Engineer: An aspartate on one helix of the target sits against the binder's CDR2 loop. The target is an SDR family NAD(P)-dependent oxidoreductase from Nonomuraea, possibly just one domain of it, and the binder is a nanobody.

Target: MTEAKTVALVTGANKGLGRETVRRLAGKGWQVFLAARDRGRGIEAADTLAGEGIEAEFVELDVTSDESVAAAVKAVAERVDRLDVLVNNAGVGGPLLDPADMDADTLPARCTR

Starting binder: EVQLVESGGGLVQPGGSLRLSCAASGFTFSDFFMSWVRQAPGKGLEWVSYISPTGGYTNYADSVKGRFTISRDNSKNTLYLQMNSLRAEDTASYYCARRFFSPQDKGVWGQGTLVTVSS

Analyst: That aspartate is Asp47, numbering sequentially along each chain, with no antibody scheme. The site also takes in the strand carrying Glu57 and Phe58, the helix carrying Arg79, and the target's N-terminal loop. All structures and binding effects here are a model's estimates, not measurements.

Engineer: In the first trial, does P53L in CDR2 sacrifice binding strength?

Analyst: No, predicted strength improves, and this becomes the current lead. The proline only grazes the target's Ile43 and Asp47, whereas leucine packs against Ile43 and makes a backbone hydrogen bond to Asp47. A hydrophobic side chain and a freed backbone NH probably both help. Elsewhere around the target's Arg79, the binder's Phe32 gains packing, while its Arg99 loses a hydrogen bond and its Asp105 a salt bridge.

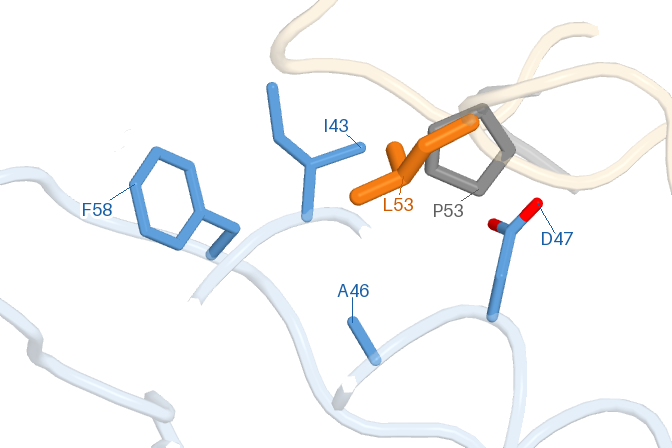
P53L near the target's Ile43, Ala46, Asp47 and Phe58, with the old side chain gray, the new one orange and target residues blue. Here and below, any dashes link polar atoms that lie close in one sampled model; the text goes by what most predictions agree on, which may be fewer bonds.

Engineer: Is F33Q in CDR1 an upgrade or a downgrade?

Analyst: A large predicted downgrade. Phe33 rests on the target's Ala50, and with glutamine the model cannot place the binder reliably. A polar amide is presumably poor cover for that small nonpolar patch.

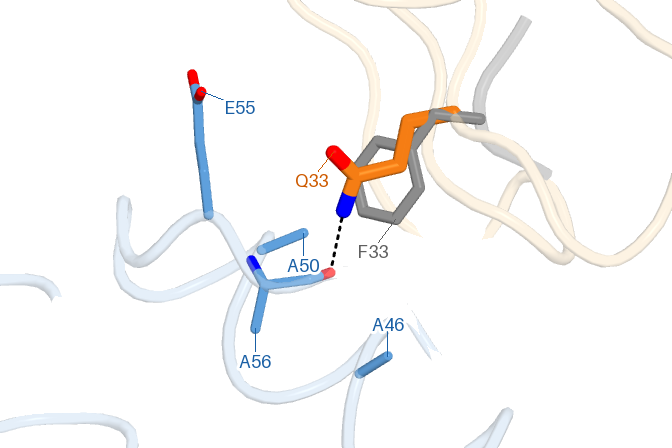
F33Q near the target's Ala46, Ala50, Glu55 and Ala56.

Engineer: If D31N in CDR1 were the only difference from the current lead, would binding stay the same?

Analyst: No, it is predicted to fall sharply. Asp31 forms a salt bridge with the target's Arg39 and packs on its Phe58. Asparagine removes the charge, but no dependable complex emerges, so the cause is uncertain.

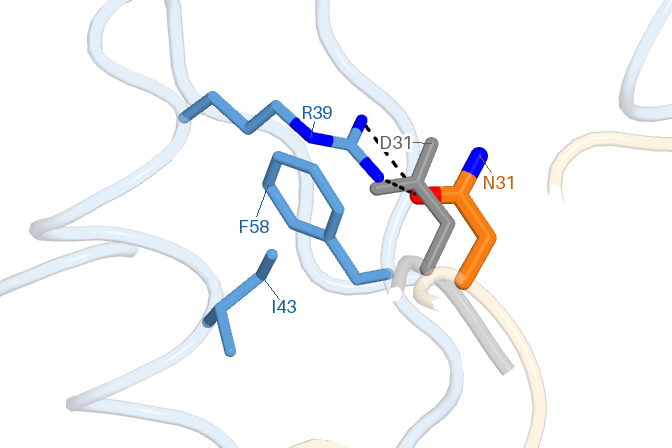
D31N beside the target's Arg39, Ile43 and Phe58.

Engineer: True or false: K106L in CDR3 boosts affinity.

Analyst: False; predicted affinity drops steeply. Lys106 hydrogen-bonds to the backbone of the target's Ala77, lies against its Arg79 and Asp81, and forms a salt bridge with the latter. Leucine holds no lasting contact, suggesting that this spot needs lysine's reach and charged tip. New packing of the binder's Leu53 on the target's Ala46 does not compensate.

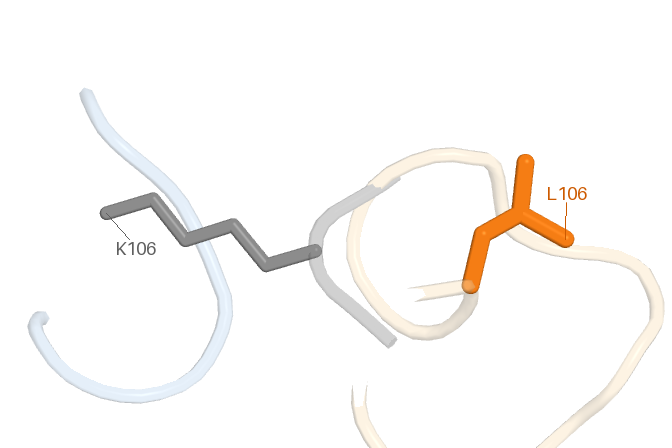
K106L, with the old binder laid onto the new pose and no target residue close enough to draw.

Engineer: Does S30G in CDR1 make this a weaker binder?

Analyst: Not weaker, just about equivalent in the prediction, and the current lead stays. Serine hydrogen-bonds to the target's Arg39, while glycine only brushes Arg39 and Ile43. That bond appears dispensable.

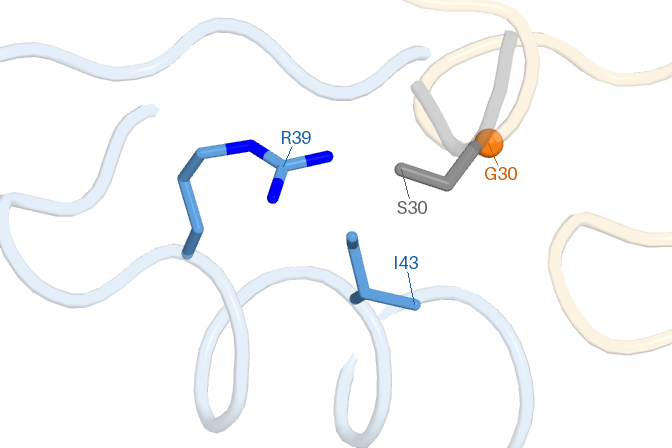
S30G near the target's Arg39 and Ile43.

Engineer: Does R98S in CDR3 cost binding strength?

Analyst: Yes, a great deal of predicted strength is lost. Arg98 makes only glancing contact with the target's Arg79, yet the serine variant has no trustworthy pose. The contacts don't explain this; perhaps the arginine supports the loop's shape.

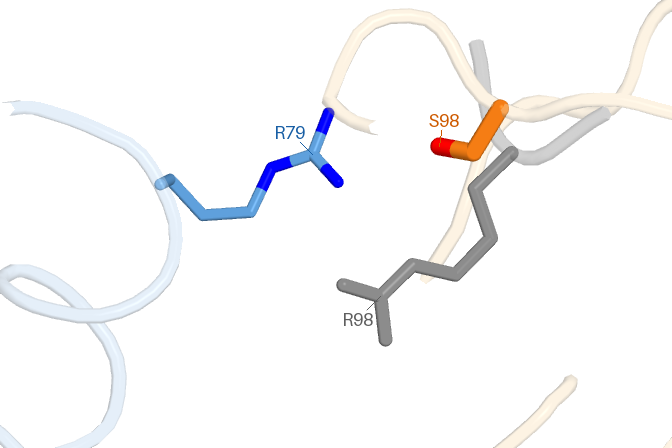
R98S laid onto the earlier design's pose, near the target's Arg79.

Engineer: Is G56S in CDR2 a step up or down?

Analyst: A predicted step up, so it joins P53L in the current lead. Glycine hardly reaches the target's Asp47, but serine hydrogen-bonds to it. A small hydroxyl donor seems well suited to a carboxylate already held by the binder's Ser52, Leu53 and Thr54.

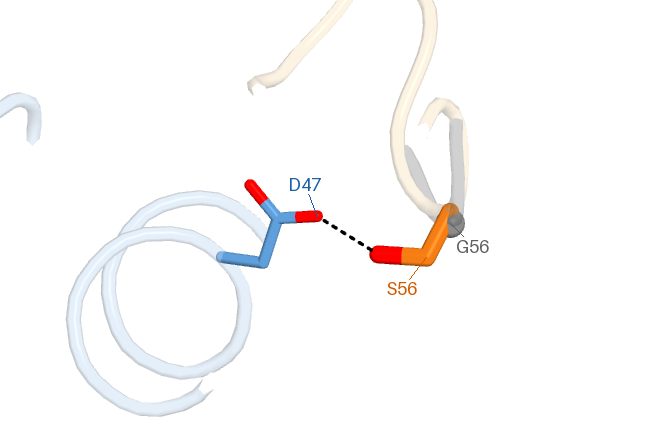
G56S beside the target's Asp47.

Engineer: With P103L in CDR3 as the only change, would binding hold steady?

Analyst: No, it is expected to decrease greatly. Pro103 packs on the target's Met1 and Glu3, while leucine packs on Thr2 instead. The proline ring may hold CDR3 in a shape that fits the target's N-terminus.

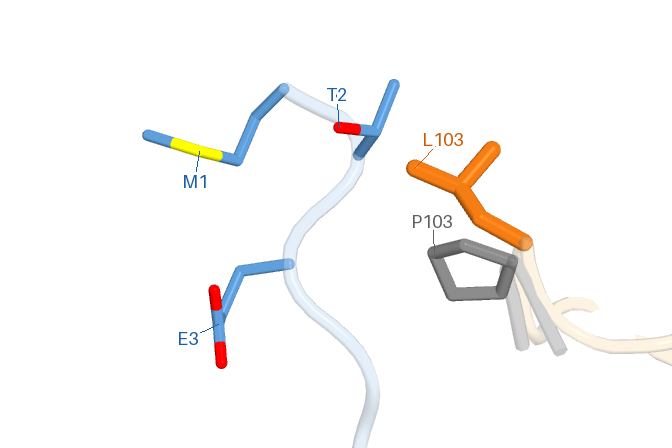
P103L by the target's Met1, Thr2 and Glu3.

Engineer: True or false: F32S in CDR1 raises affinity.

Analyst: False; computed affinity goes down. Phe32 lies against the target's Arg79, a favorable kind of partner for an aromatic ring, and serine keeps no stable contact. The binder's Val2, Asp31 and Phe33 gain contacts with the target's Glu78, Phe58 and Glu55 respectively, while Ser30 loses its bond to the target's Arg39. The gains apparently cannot replace the ring.

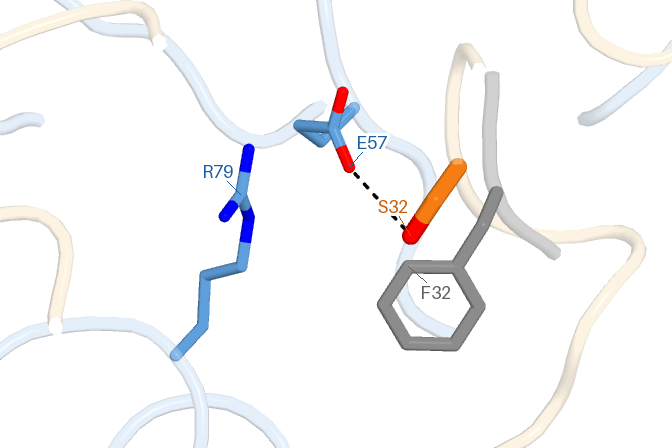
F32S near the target's Glu57 and Arg79.

Engineer: Does Y57D in CDR2 weaken the binder?

Analyst: Yes, it is predicted to be far weaker, with no reliable placement. Tyr57 covers the target's Ala50 and Gly51, where the helix leaves room for a flat ring. Aspartate would probably give up that cover and bring negative charge toward an acidic region.

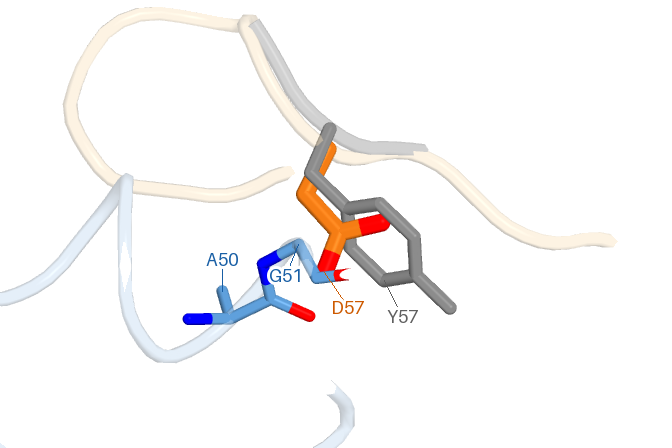
Y57D laid onto the earlier design's pose, by the target's Ala50 and Gly51.

Engineer: Does F101Y in CDR3 sacrifice strength?

Analyst: Yes, heavily, according to the model. Phe101 makes a backbone hydrogen bond to the target's Lys5 and packs among its Gln31, Glu55 and Glu57. Tyrosine adds only a hydroxyl, yet no convincing pose remains. The fit may be too snug for it.

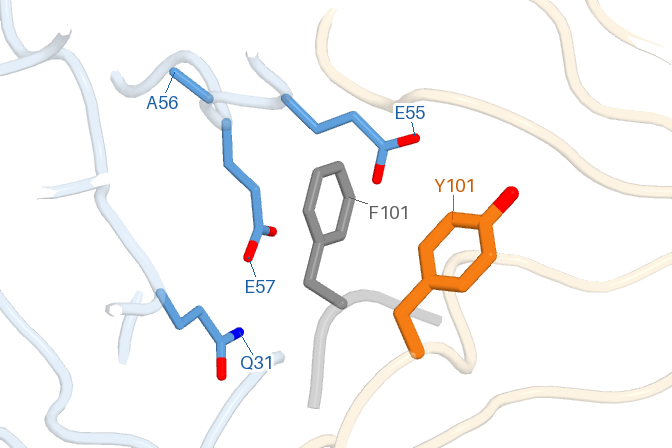
F101Y among the target's Gln31, Glu55, Ala56 and Glu57.

Engineer: Is D31T an upgrade or a downgrade?

Analyst: A predicted downgrade, though milder than asparagine. Threonine keeps the packing on the target's Phe58 but lacks the salt bridge to its Arg39. The binder's Ser30 also lets go of Arg39, and its Arg98 nears the like-charged target Arg79. These shifts come together, so none can be singled out.

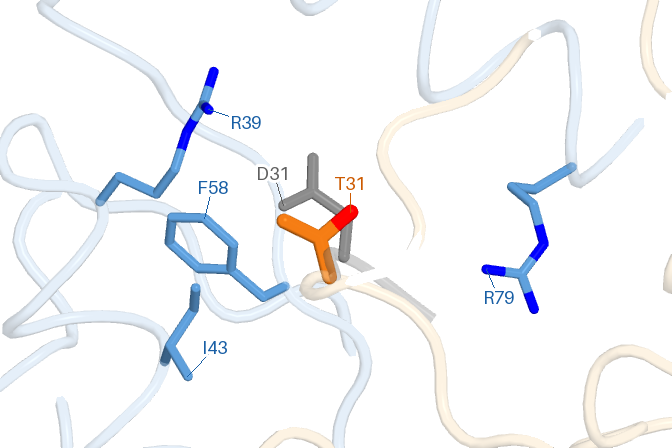
D31T near the target's Arg39, Ile43, Phe58 and Arg79.

Engineer: If F33M were the sole difference, would binding be unchanged?

Analyst: No, predicted binding falls a long way. Where phenylalanine packs on the target's Ala50, methionine merely skims Ala50, Glu55 and Ala56. Taken with the glutamine trial, this suggests that the ring's broad, rigid shape matters and hydrophobicity alone is insufficient.

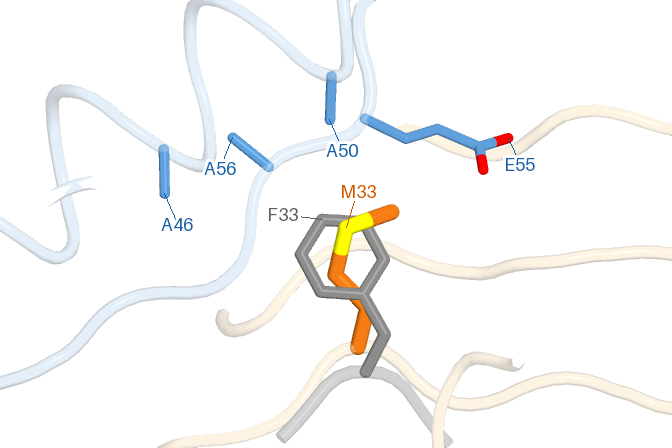
F33M near the target's Ala46, Ala50, Glu55 and Ala56.

Engineer: True or false: F100Y in CDR3 improves affinity.

Analyst: False; modelled affinity declines. Phe100 packs on the target's Met1, and tyrosine has no persistent contact. The polar hydroxyl may disturb that nonpolar pairing.

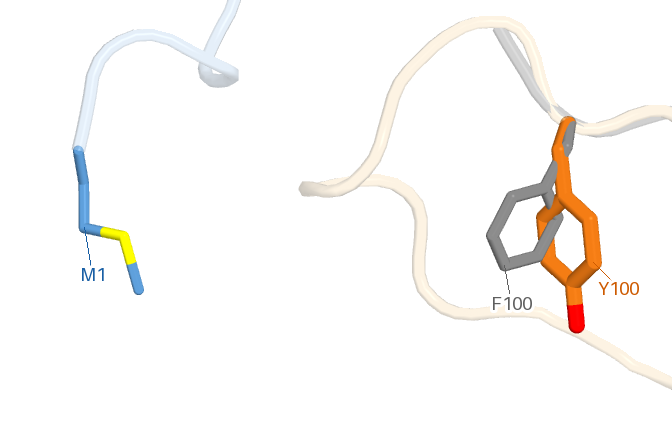
F100Y near the target's Met1.

Engineer: Does L53K make for a weaker binder?

Analyst: Yes, much weaker in the prediction. Leucine's packing on the target's Ile43 and backbone bond to its Asp47 give way to an uncertain pose. Lysine might seem a match for Asp47, but it would likely put a charge against hydrophobic Ile43.

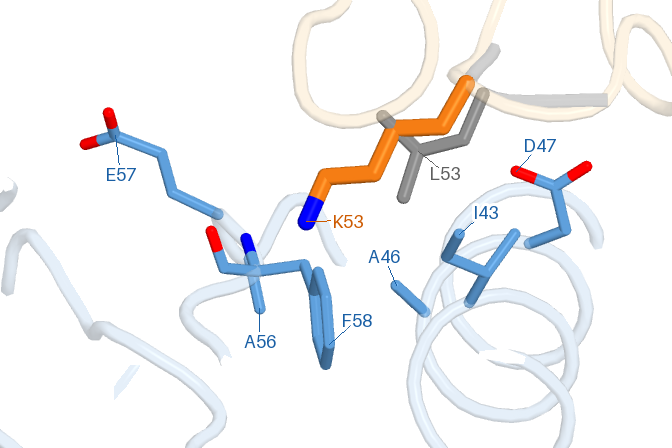
L53K laid onto the earlier design's pose, near the target's Ile43, Ala46, Asp47, Ala56, Glu57 and Phe58.

Engineer: Does G55D in CDR2 give up binding strength?

Analyst: Yes, the predicted loss is large. Gly55 sits just within reach of the target's Asp47, and the new aspartate finds no lasting partner. The carboxylates may repel each other, or the turn may need glycine's flexibility.

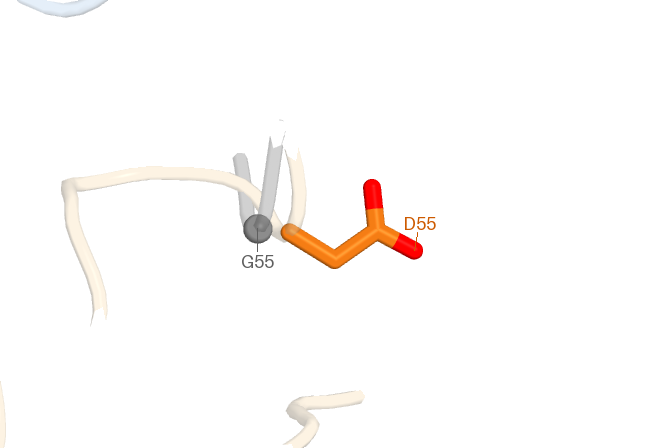
G55D, with no target residue close enough to draw.

Engineer: Is D31G a step up or down?

Analyst: A predicted step up, and it enters the current lead. Aspartate's salt bridge to the target's Arg39 and its packing on Phe58 give way to a backbone-to-backbone hydrogen bond with Phe58. The binder's Phe32 and Phe33 gain packing on the target's Glu57 and Glu55 respectively, and its Asp105 moves clear of the like-charged Glu57. As with threonine, the binder's Ser30 leaves Arg39 and its Arg98 approaches the target's Arg79.

So the salt bridge is not essential. Asparagine and threonine may forfeit it while keeping their bulk, whereas glycine plausibly lets CDR1 settle against the target's strand.

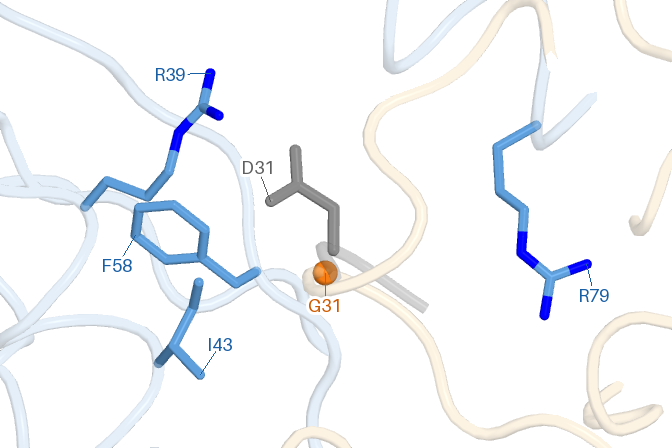
D31G near the target's Arg39, Ile43, Phe58 and Arg79.

Engineer: With only F27H in CDR1 added, would binding remain the same?

Analyst: No, it is predicted to decrease. Phe27 lightly touches the target's Glu78, and histidine keeps no regular contact, although the binder's Ser30 regains its bond to the target's Arg39 and its Lys106 packs on the target's Ala77. The contacts explain little here; Phe27 may brace CDR1 from within.

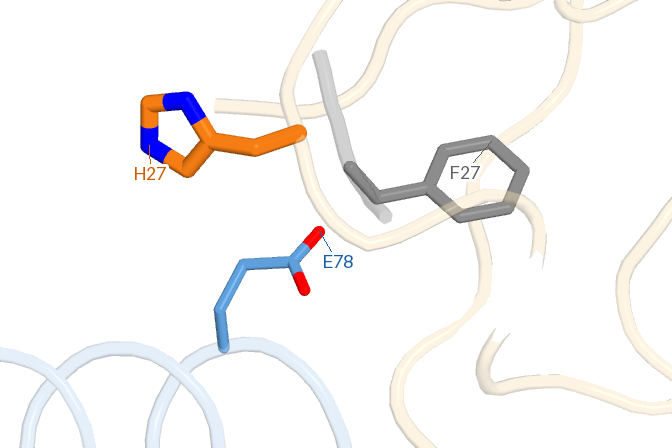
F27H near the target's Glu78.

Engineer: Which design is best overall?

Analyst: The one carrying P53L, G56S and D31G. Its predicted binding is far better than the starting design's, and its interface is modelled with confidence.

Final binder: EVQLVESGGGLVQPGGSLRLSCAASGFTFSGFFMSWVRQAPGKGLEWVSYISLTGSYTNYADSVKGRFTISRDNSKNTLYLQMNSLRAEDTASYYCARRFFSPQDKGVWGQGTLVTVSS

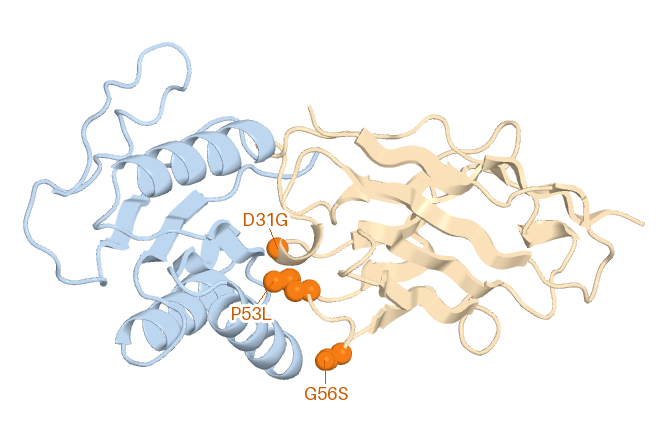
The whole final complex, with the target pale blue, the binder pale orange and side chains that differ from the start as orange spheres.

Engineer: What does this target want from a binder?

Analyst: The predictions favor hydrogen-bond donors around the target's Asp47, supplied by the binder's Ser52, Thr54, Ser56 and Leu53 backbone, with that leucine's side chain against the target's Ile43. At binder position 31 they favor glycine, pairing backbones with the target's Phe58.

Rings on the binder do much of the packing: Phe33 and Tyr57 over the target's Ala50, Phe32 against its Glu57 and Arg79, Phe101 among its Gln31, Glu55 and Glu57, and Phe100 and Pro103 at its N-terminus. The binder's Lys106 suits the target stretch from Ala77 to Asp81, and its Arg99 pairs with the target's Glu55, though that pairing is untested. Its Arg98 and Phe27 are worth keeping despite modest contacts.

On the binder, the predictions argue against charges at 53, 55 or 57, tyrosine at 100 or 101, asparagine or threonine at 31, leucine at 103 or 106, and replacing the aromatic rings at 32 and 33 with smaller or more flexible side chains.